Designing a minibinder for a Streptomyces ANTAR domain protein

A lone cysteine sits among isoleucines and arginines on one helix of the target, an ANTAR domain-containing protein from Streptomyces. The starting binder, a 93-residue minibinder, lays its second helix across this stretch, with its first and third helices also making contact. All structures and binding outcomes here are computed, not measured.

Target sequence: MPAHTSMRPGPAIRAICRAIGIIVTLAGLRAEDSRDVLREISQHTDIKMRHVSEPIVPWAQAGHLASEVRHKLERSMATRAPLRPEPG

Starting binder: QKLFDFGLKLFTKIRRKYRKDPKKPKGNTKEIRKKFVDLVLKIGDMFYEAIEKYFEKNGIDGDEDEDKILEAMYKMDEEEFSDEIEELLKLVQ

Each variant is made from, and compared with, the baseline, meaning the best design so far. Substitutions are always in the binder, and residues of the target are marked as such.

1. Binder loop residue D63 grazes target P9, G10, A12 and I13. Would swapping the baseline for the D63L variant improve binding? Prediction: No, it is a lateral change. Leucine only brushes target P9, so it probably buries too little surface to matter. The baseline stays.

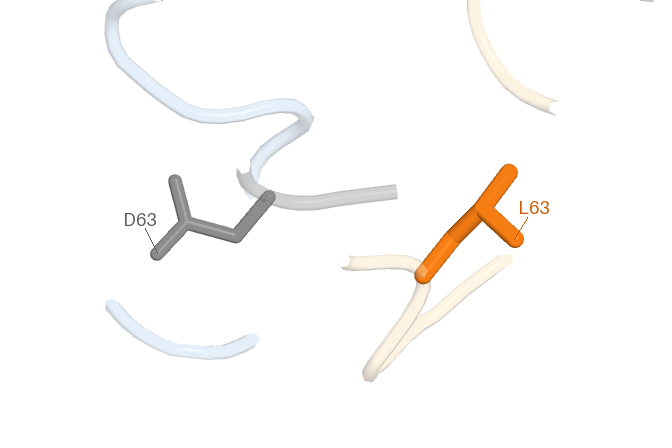
D63L, with no target residue near enough to draw; close-ups show the old side chain in gray, the new one in orange and target residues in blue. The close-ups each come from a single predicted structure, whose polar contacts are dashed; the text follows the consensus of the predictions, so the two can differ.

2. F4 in helix 1 rests on target A31, while E52 in helix 2 has no lasting contact. What happens to binding with F4M and E52V? Prediction: It is roughly unchanged. Methionine keeps the A31 contact and valine merely skims target R8, P9 and G10, which suggests little is gained or lost. Neither is kept.

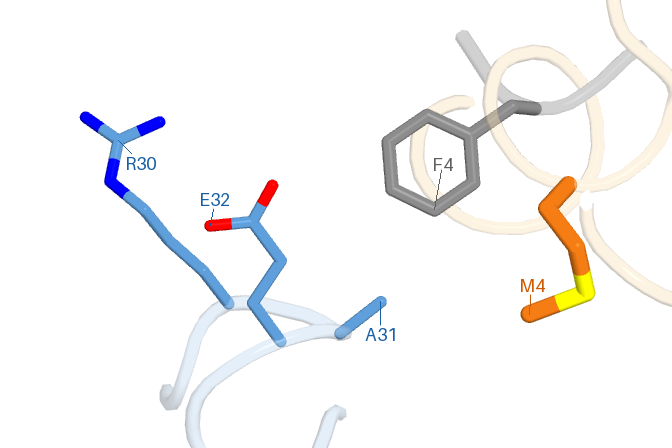
F4M with target R30, A31 and E32.

3. Y48 in helix 2 covers target I13, R14 and the cysteine, C17, and E66 in helix 3 lies against target M49. What do Y48M and E66K do to the strength of the complex? Prediction: They weaken it greatly. No reliable binding arrangement emerges, so contacts cannot explain the loss. Removing an aromatic ring or reversing a charge near target K48 and R50 could each contribute. Both are dropped.

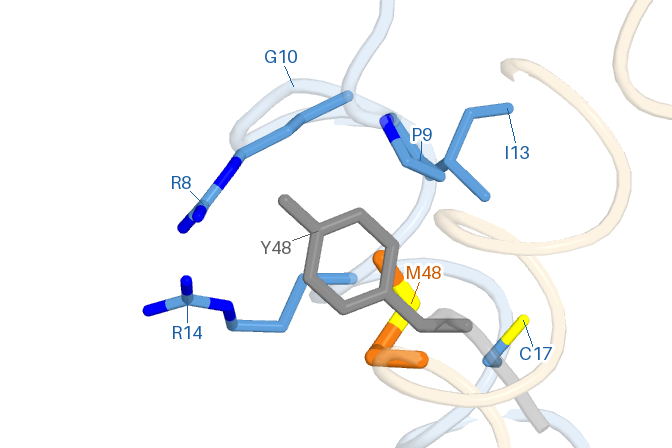
Y48M with target I13, R14, C17 and nearby residues.

4. Next to Y48 and its patch of target I13, R14 and C17, F47 makes no consistent contact. Would the F47I, Y48S variant outcompete the baseline? Prediction: Yes, plausibly it would. Serine touches the same three residues, isoleucine reaches target C17, and binder D45 now meets target R14. Trimming two rings may let the helices fit more closely, though the credit cannot be divided. This becomes the baseline.

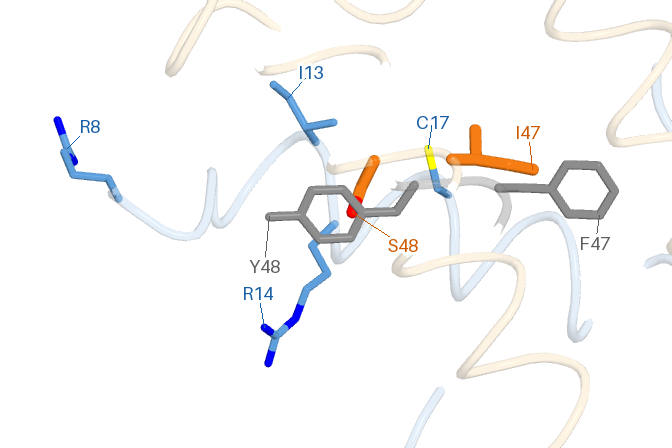
F47I and Y48S with target R8, I13, R14 and C17.

5. In this baseline, D63 just reaches target A12, and Y74 in helix 3 has no stable partner. In what direction, if any, would D63E and Y74F move binding? Prediction: Upward. The longer glutamate brushes target R8, P11, A12 and I13, while phenylalanine settles against target A31, E32 and R35. Either extension of the interface might help, and both are carried forward.

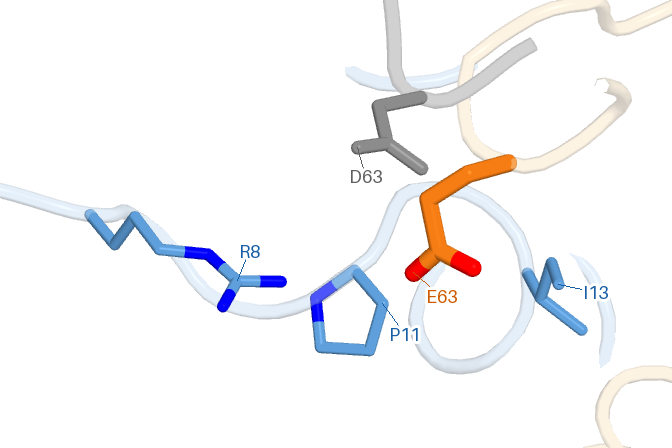
D63E with target R8, P11 and I13.

6. V40 in helix 2 nestles against target G21, I22 and T25. Would switching to V40Q improve binding? Prediction: No, it is a setback. Glutamine keeps those neighbours and hydrogen-bonds to target T25, but binder F11, L41 and D45 each lose a contact. A long polar side chain probably fits this close, largely nonpolar spot less well. V40 stays.

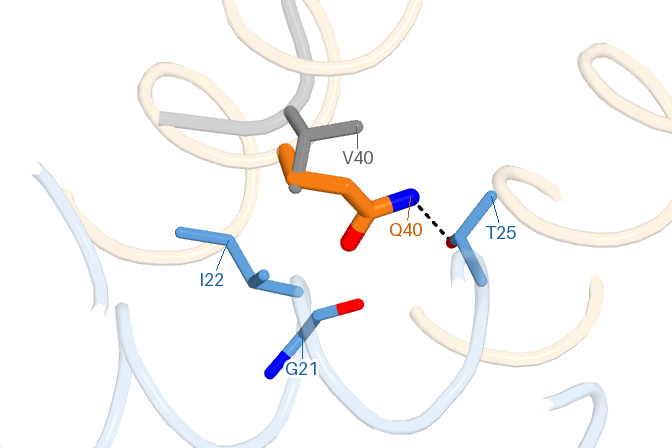
V40Q with target G21, I22 and T25.

7. F36 in helix 2 leans on target T25 and L26. What happens to binding with F36Y? Prediction: It improves. Tyrosine itself has no persistent target contact, but binder I14 gains target T25, R15 hydrogen-bonds to the backbone of target L26, and R33 meets target A60. The benefit seems indirect, perhaps through a shift in the neighbouring side chains. Y36 joins the baseline.

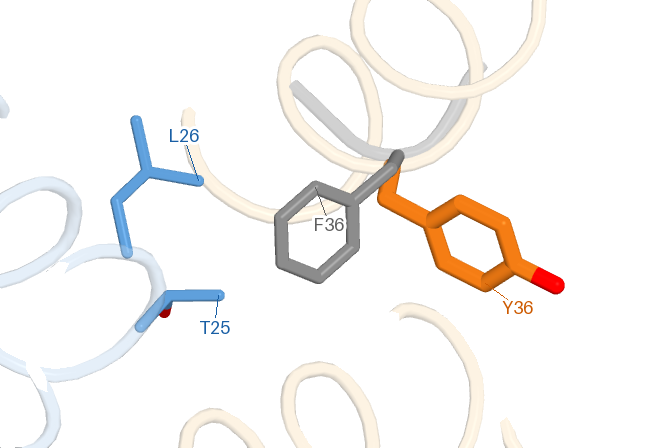
F36Y with target T25 and L26.

8. V40 still sits on target G21, I22 and T25, and E63 lightly touches target A12 and I13. What do V40A and E63R do to the complex? Prediction: They weaken it. Arginine keeps the same faint contacts, while alanine loses target I22 and hardly reaches G21 and T25. An underfilled space at position 40 is the likelier cause, though it is not isolated. The baseline stands.

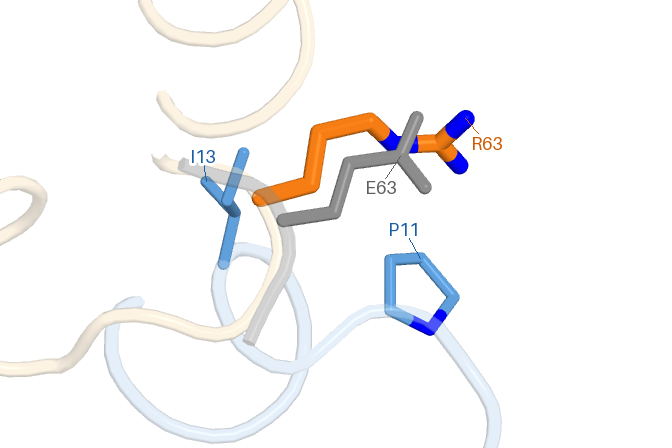
E63R with target P11 and I13.

9. L8 in helix 1 presses on target V24. Would the L8A variant outcompete the baseline? Prediction: Yes, plausibly. Alanine only grazes target A31, and binder I14 and M73 also lose contacts, so the contacts do not explain the gain. A8 is carried forward.

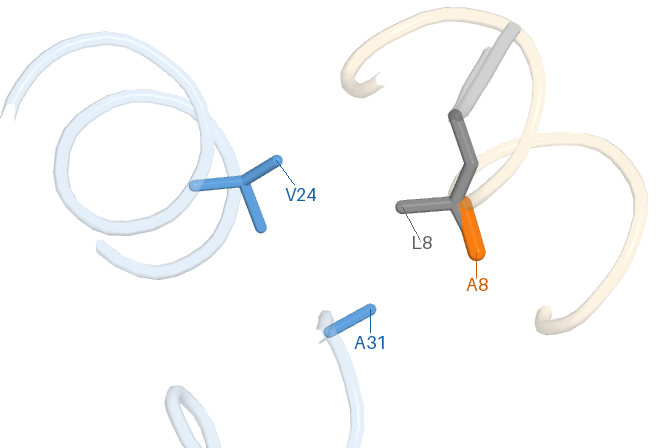
L8A with target V24 and A31.

10. S48 fits against target P9, I13, R14 and C17, while E63 skims target G10, A12 and I13. Which way, if any, would S48M and E63D move binding? Prediction: Sharply downward. Methionine retains only target P9 and R14, aspartate has no steady partner, and binder D45 loses its packing against R14. Both variants with M48 fare badly, hinting that methionine suits this patch poorly, but each has a second substitution. Neither change is kept.

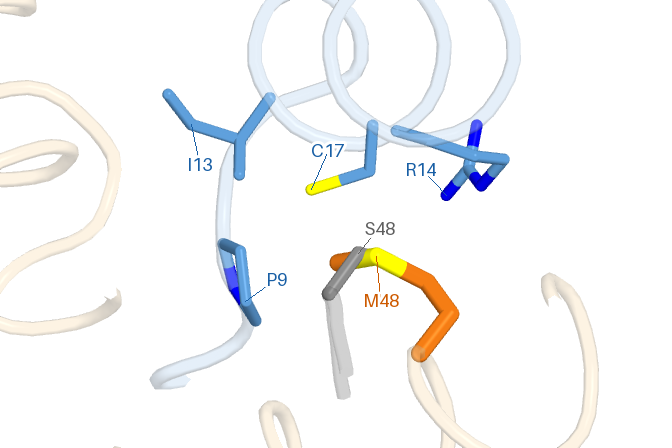
S48M with target P9, I13, R14 and C17.

11. R15 in helix 1 hydrogen-bonds to the backbone of target T25 and L26, touches G28 and forms a salt bridge with E86. V37 in helix 2 contacts target L26 and A60. Would adopting R15L and V37I improve binding? Prediction: No, it is a step back. Isoleucine preserves valine's contacts, but leucine keeps only packing on target T25. Losing arginine's polar network is the probable cost. The baseline remains.

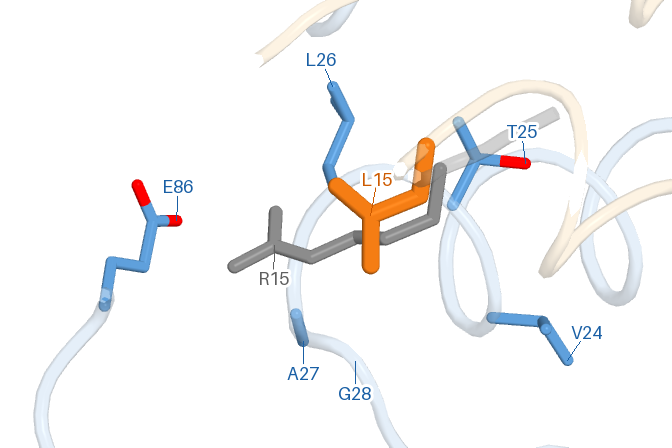
R15L with target T25, L26, G28, E86 and nearby residues.

12. In helix 2, G44 barely reaches target C17, and E49 rests on target P9. What happens to binding with G44P and E49Q? Prediction: It gets much weaker. Glutamine keeps P9, and proline presses on target C17 and R18. Proline lacks the backbone hydrogen a helix needs and may distort this one, making it the main suspect. Both are discarded.

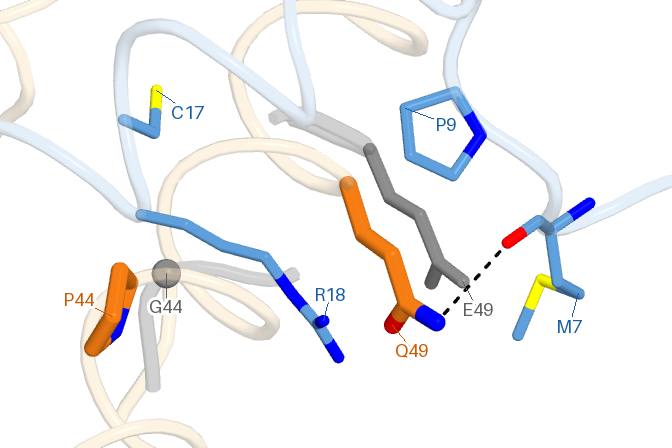
G44P and E49Q with target M7, P9, C17 and R18.

13. E63 brushes target G10, A12 and I13, and I69 in helix 3 lies on target A12 and I13. What do E63R and I69F do to the strength of the complex? Prediction: Nothing notable. Arginine meets target P9 and phenylalanine covers target I13 and I16, while binder S48 and L70 each lose a contact. Gains and losses may cancel. The baseline is unchanged.

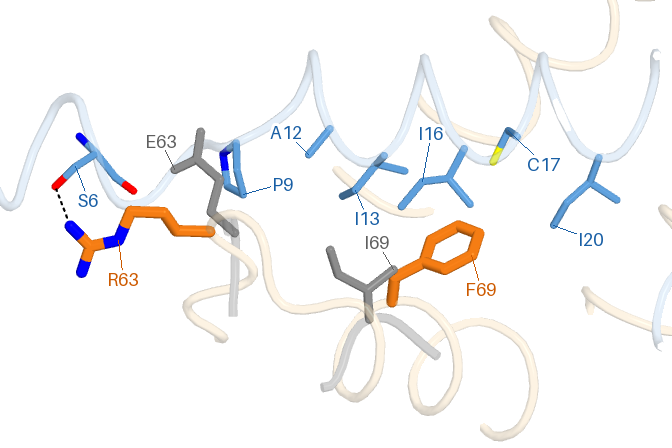
E63R and I69F with target P9, A12, I13, I16 and nearby residues.

14. E66 lies against target M49 and hydrogen-bonds to its backbone, while F74 now only grazes target R35. Would the E66Q, F74Q variant outcompete the baseline? Prediction: Plausibly not; they look evenly matched. Each glutamine reproduces the old contacts, suggesting that neither the charge at 66 nor the ring at 74 is essential. Neither is adopted.

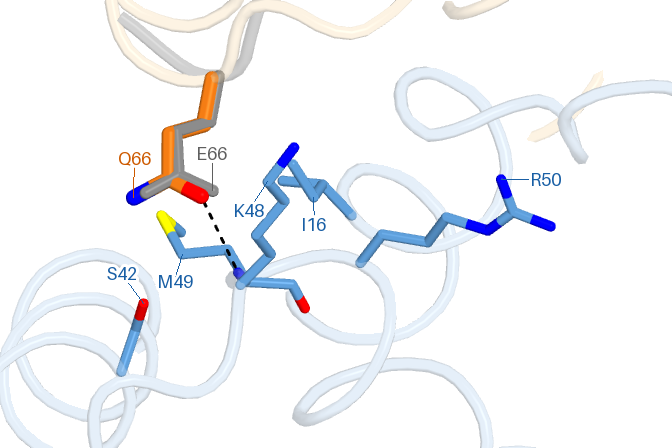
E66Q with target K48, M49, R50 and nearby residues.

15. F74 has just its light contact with target R35. In what direction, if any, would F74Y move binding? Prediction: It stays put. The restored tyrosine packs against R35 and hydrogen-bonds to it, but such a bond may gain little over bonding to water. F74 stays.

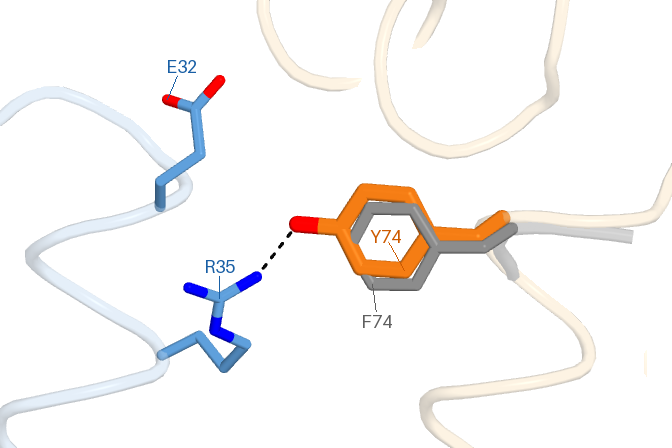
F74Y with target E32 and R35.

16. R33 in helix 2 hydrogen-bonds to the backbone of target A60, and E49 touches target P9. Would trading the baseline for R33H with E49V improve binding? Prediction: No, it is a sideways move. Histidine keeps the hydrogen bond and adds target L26, and valine keeps P9, so the useful interactions appear to survive without either charge. The baseline holds.

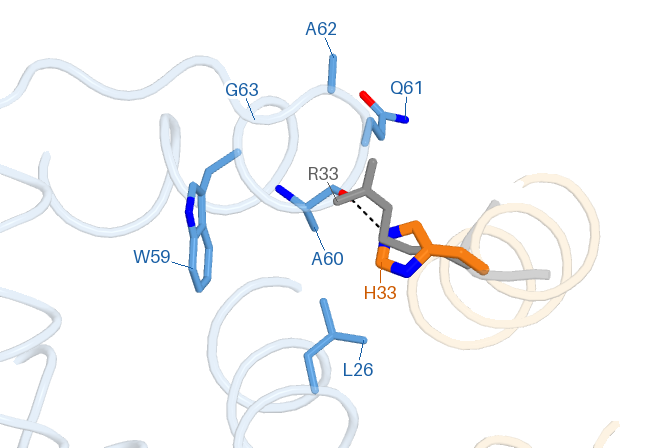
R33H with target L26, W59, A60 and nearby residues.

17. I51 and F55 in helix 2 both rest on target I13. What happens to binding with I51M and F55W? Prediction: It improves. Both keep I13, and tryptophan extends to target P9. Binder E52 also gains target G10, and E66 gains target K48 and a backbone hydrogen bond to R50, although a few other contacts go. Broader cover of the nonpolar P9 and I13 patch may be responsible. The pair enters the baseline.

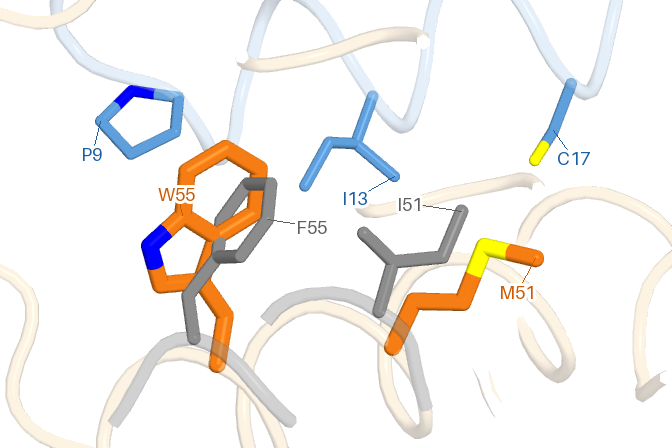
I51M and F55W with target P9, I13 and C17.

18. R15 holds the backbone of target T25 and L26 and pairs with E86. E66 contacts target K48 and M49 and hydrogen-bonds to the backbone of M49 and R50. What do R15W and E66I do to the complex? Prediction: They weaken it severely. Tryptophan lies on target T25 and G28, and isoleucine on target I16 and M49, but those hydrogen bonds and the salt bridge vanish. Nonpolar packing apparently cannot replace both anchors. Neither is kept.

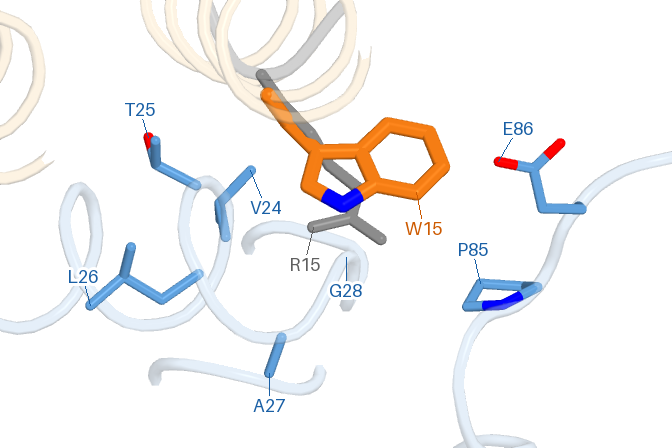
R15W with target T25, L26, G28, E86 and nearby residues.

The best design is variant 17, which carries L8A, F36Y, F47I, Y48S, I51M, F55W, D63E and Y74F. It is predicted to bind far better than the start, with a confidently modelled interface.

Final binder: QKLFDFGAKLFTKIRRKYRKDPKKPKGNTKEIRKKYVDLVLKIGDMISEAMEKYWEKNGIDGEEDEDKILEAMFKMDEEEFSDEIEELLKLVQ

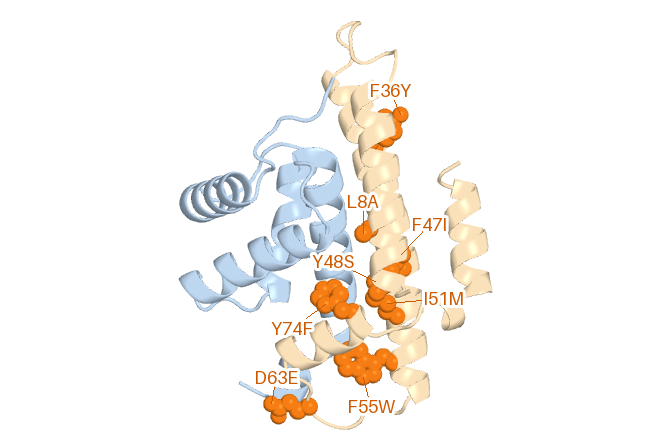
The final complex, with the target in pale blue, the binder in pale orange and side chains that differ from the start as orange spheres.

What does this target want from a binder? The predictions favor a close, mostly nonpolar fit along its cysteine-bearing helix. Binder M51, W55, I69 and M73 surround target I13, a small S48 (introduced with I47) faces target C17, and F11 and a compact V40 cover the stretch from target G21 to T25. Alanine is preferred to leucine at binder position 8, and tyrosine to phenylalanine at 36, although neither gain comes from direct packing.

Around this core, the predictions favor polar anchors. Binder R15 and a hydrogen-bonding glutamate or glutamine at 66 hold the target backbone. In the final model, binder R19 also pairs with target E86, and D45 with target R14 and R18, though neither is varied. Binder positions 33, 49, 63 and 74 look more permissive. The predictions argue against glutamine at 40 and, from paired substitutions only, against alanine at 40, proline at 44, methionine at 48 and nonpolar replacements for the anchors at 15 and 66.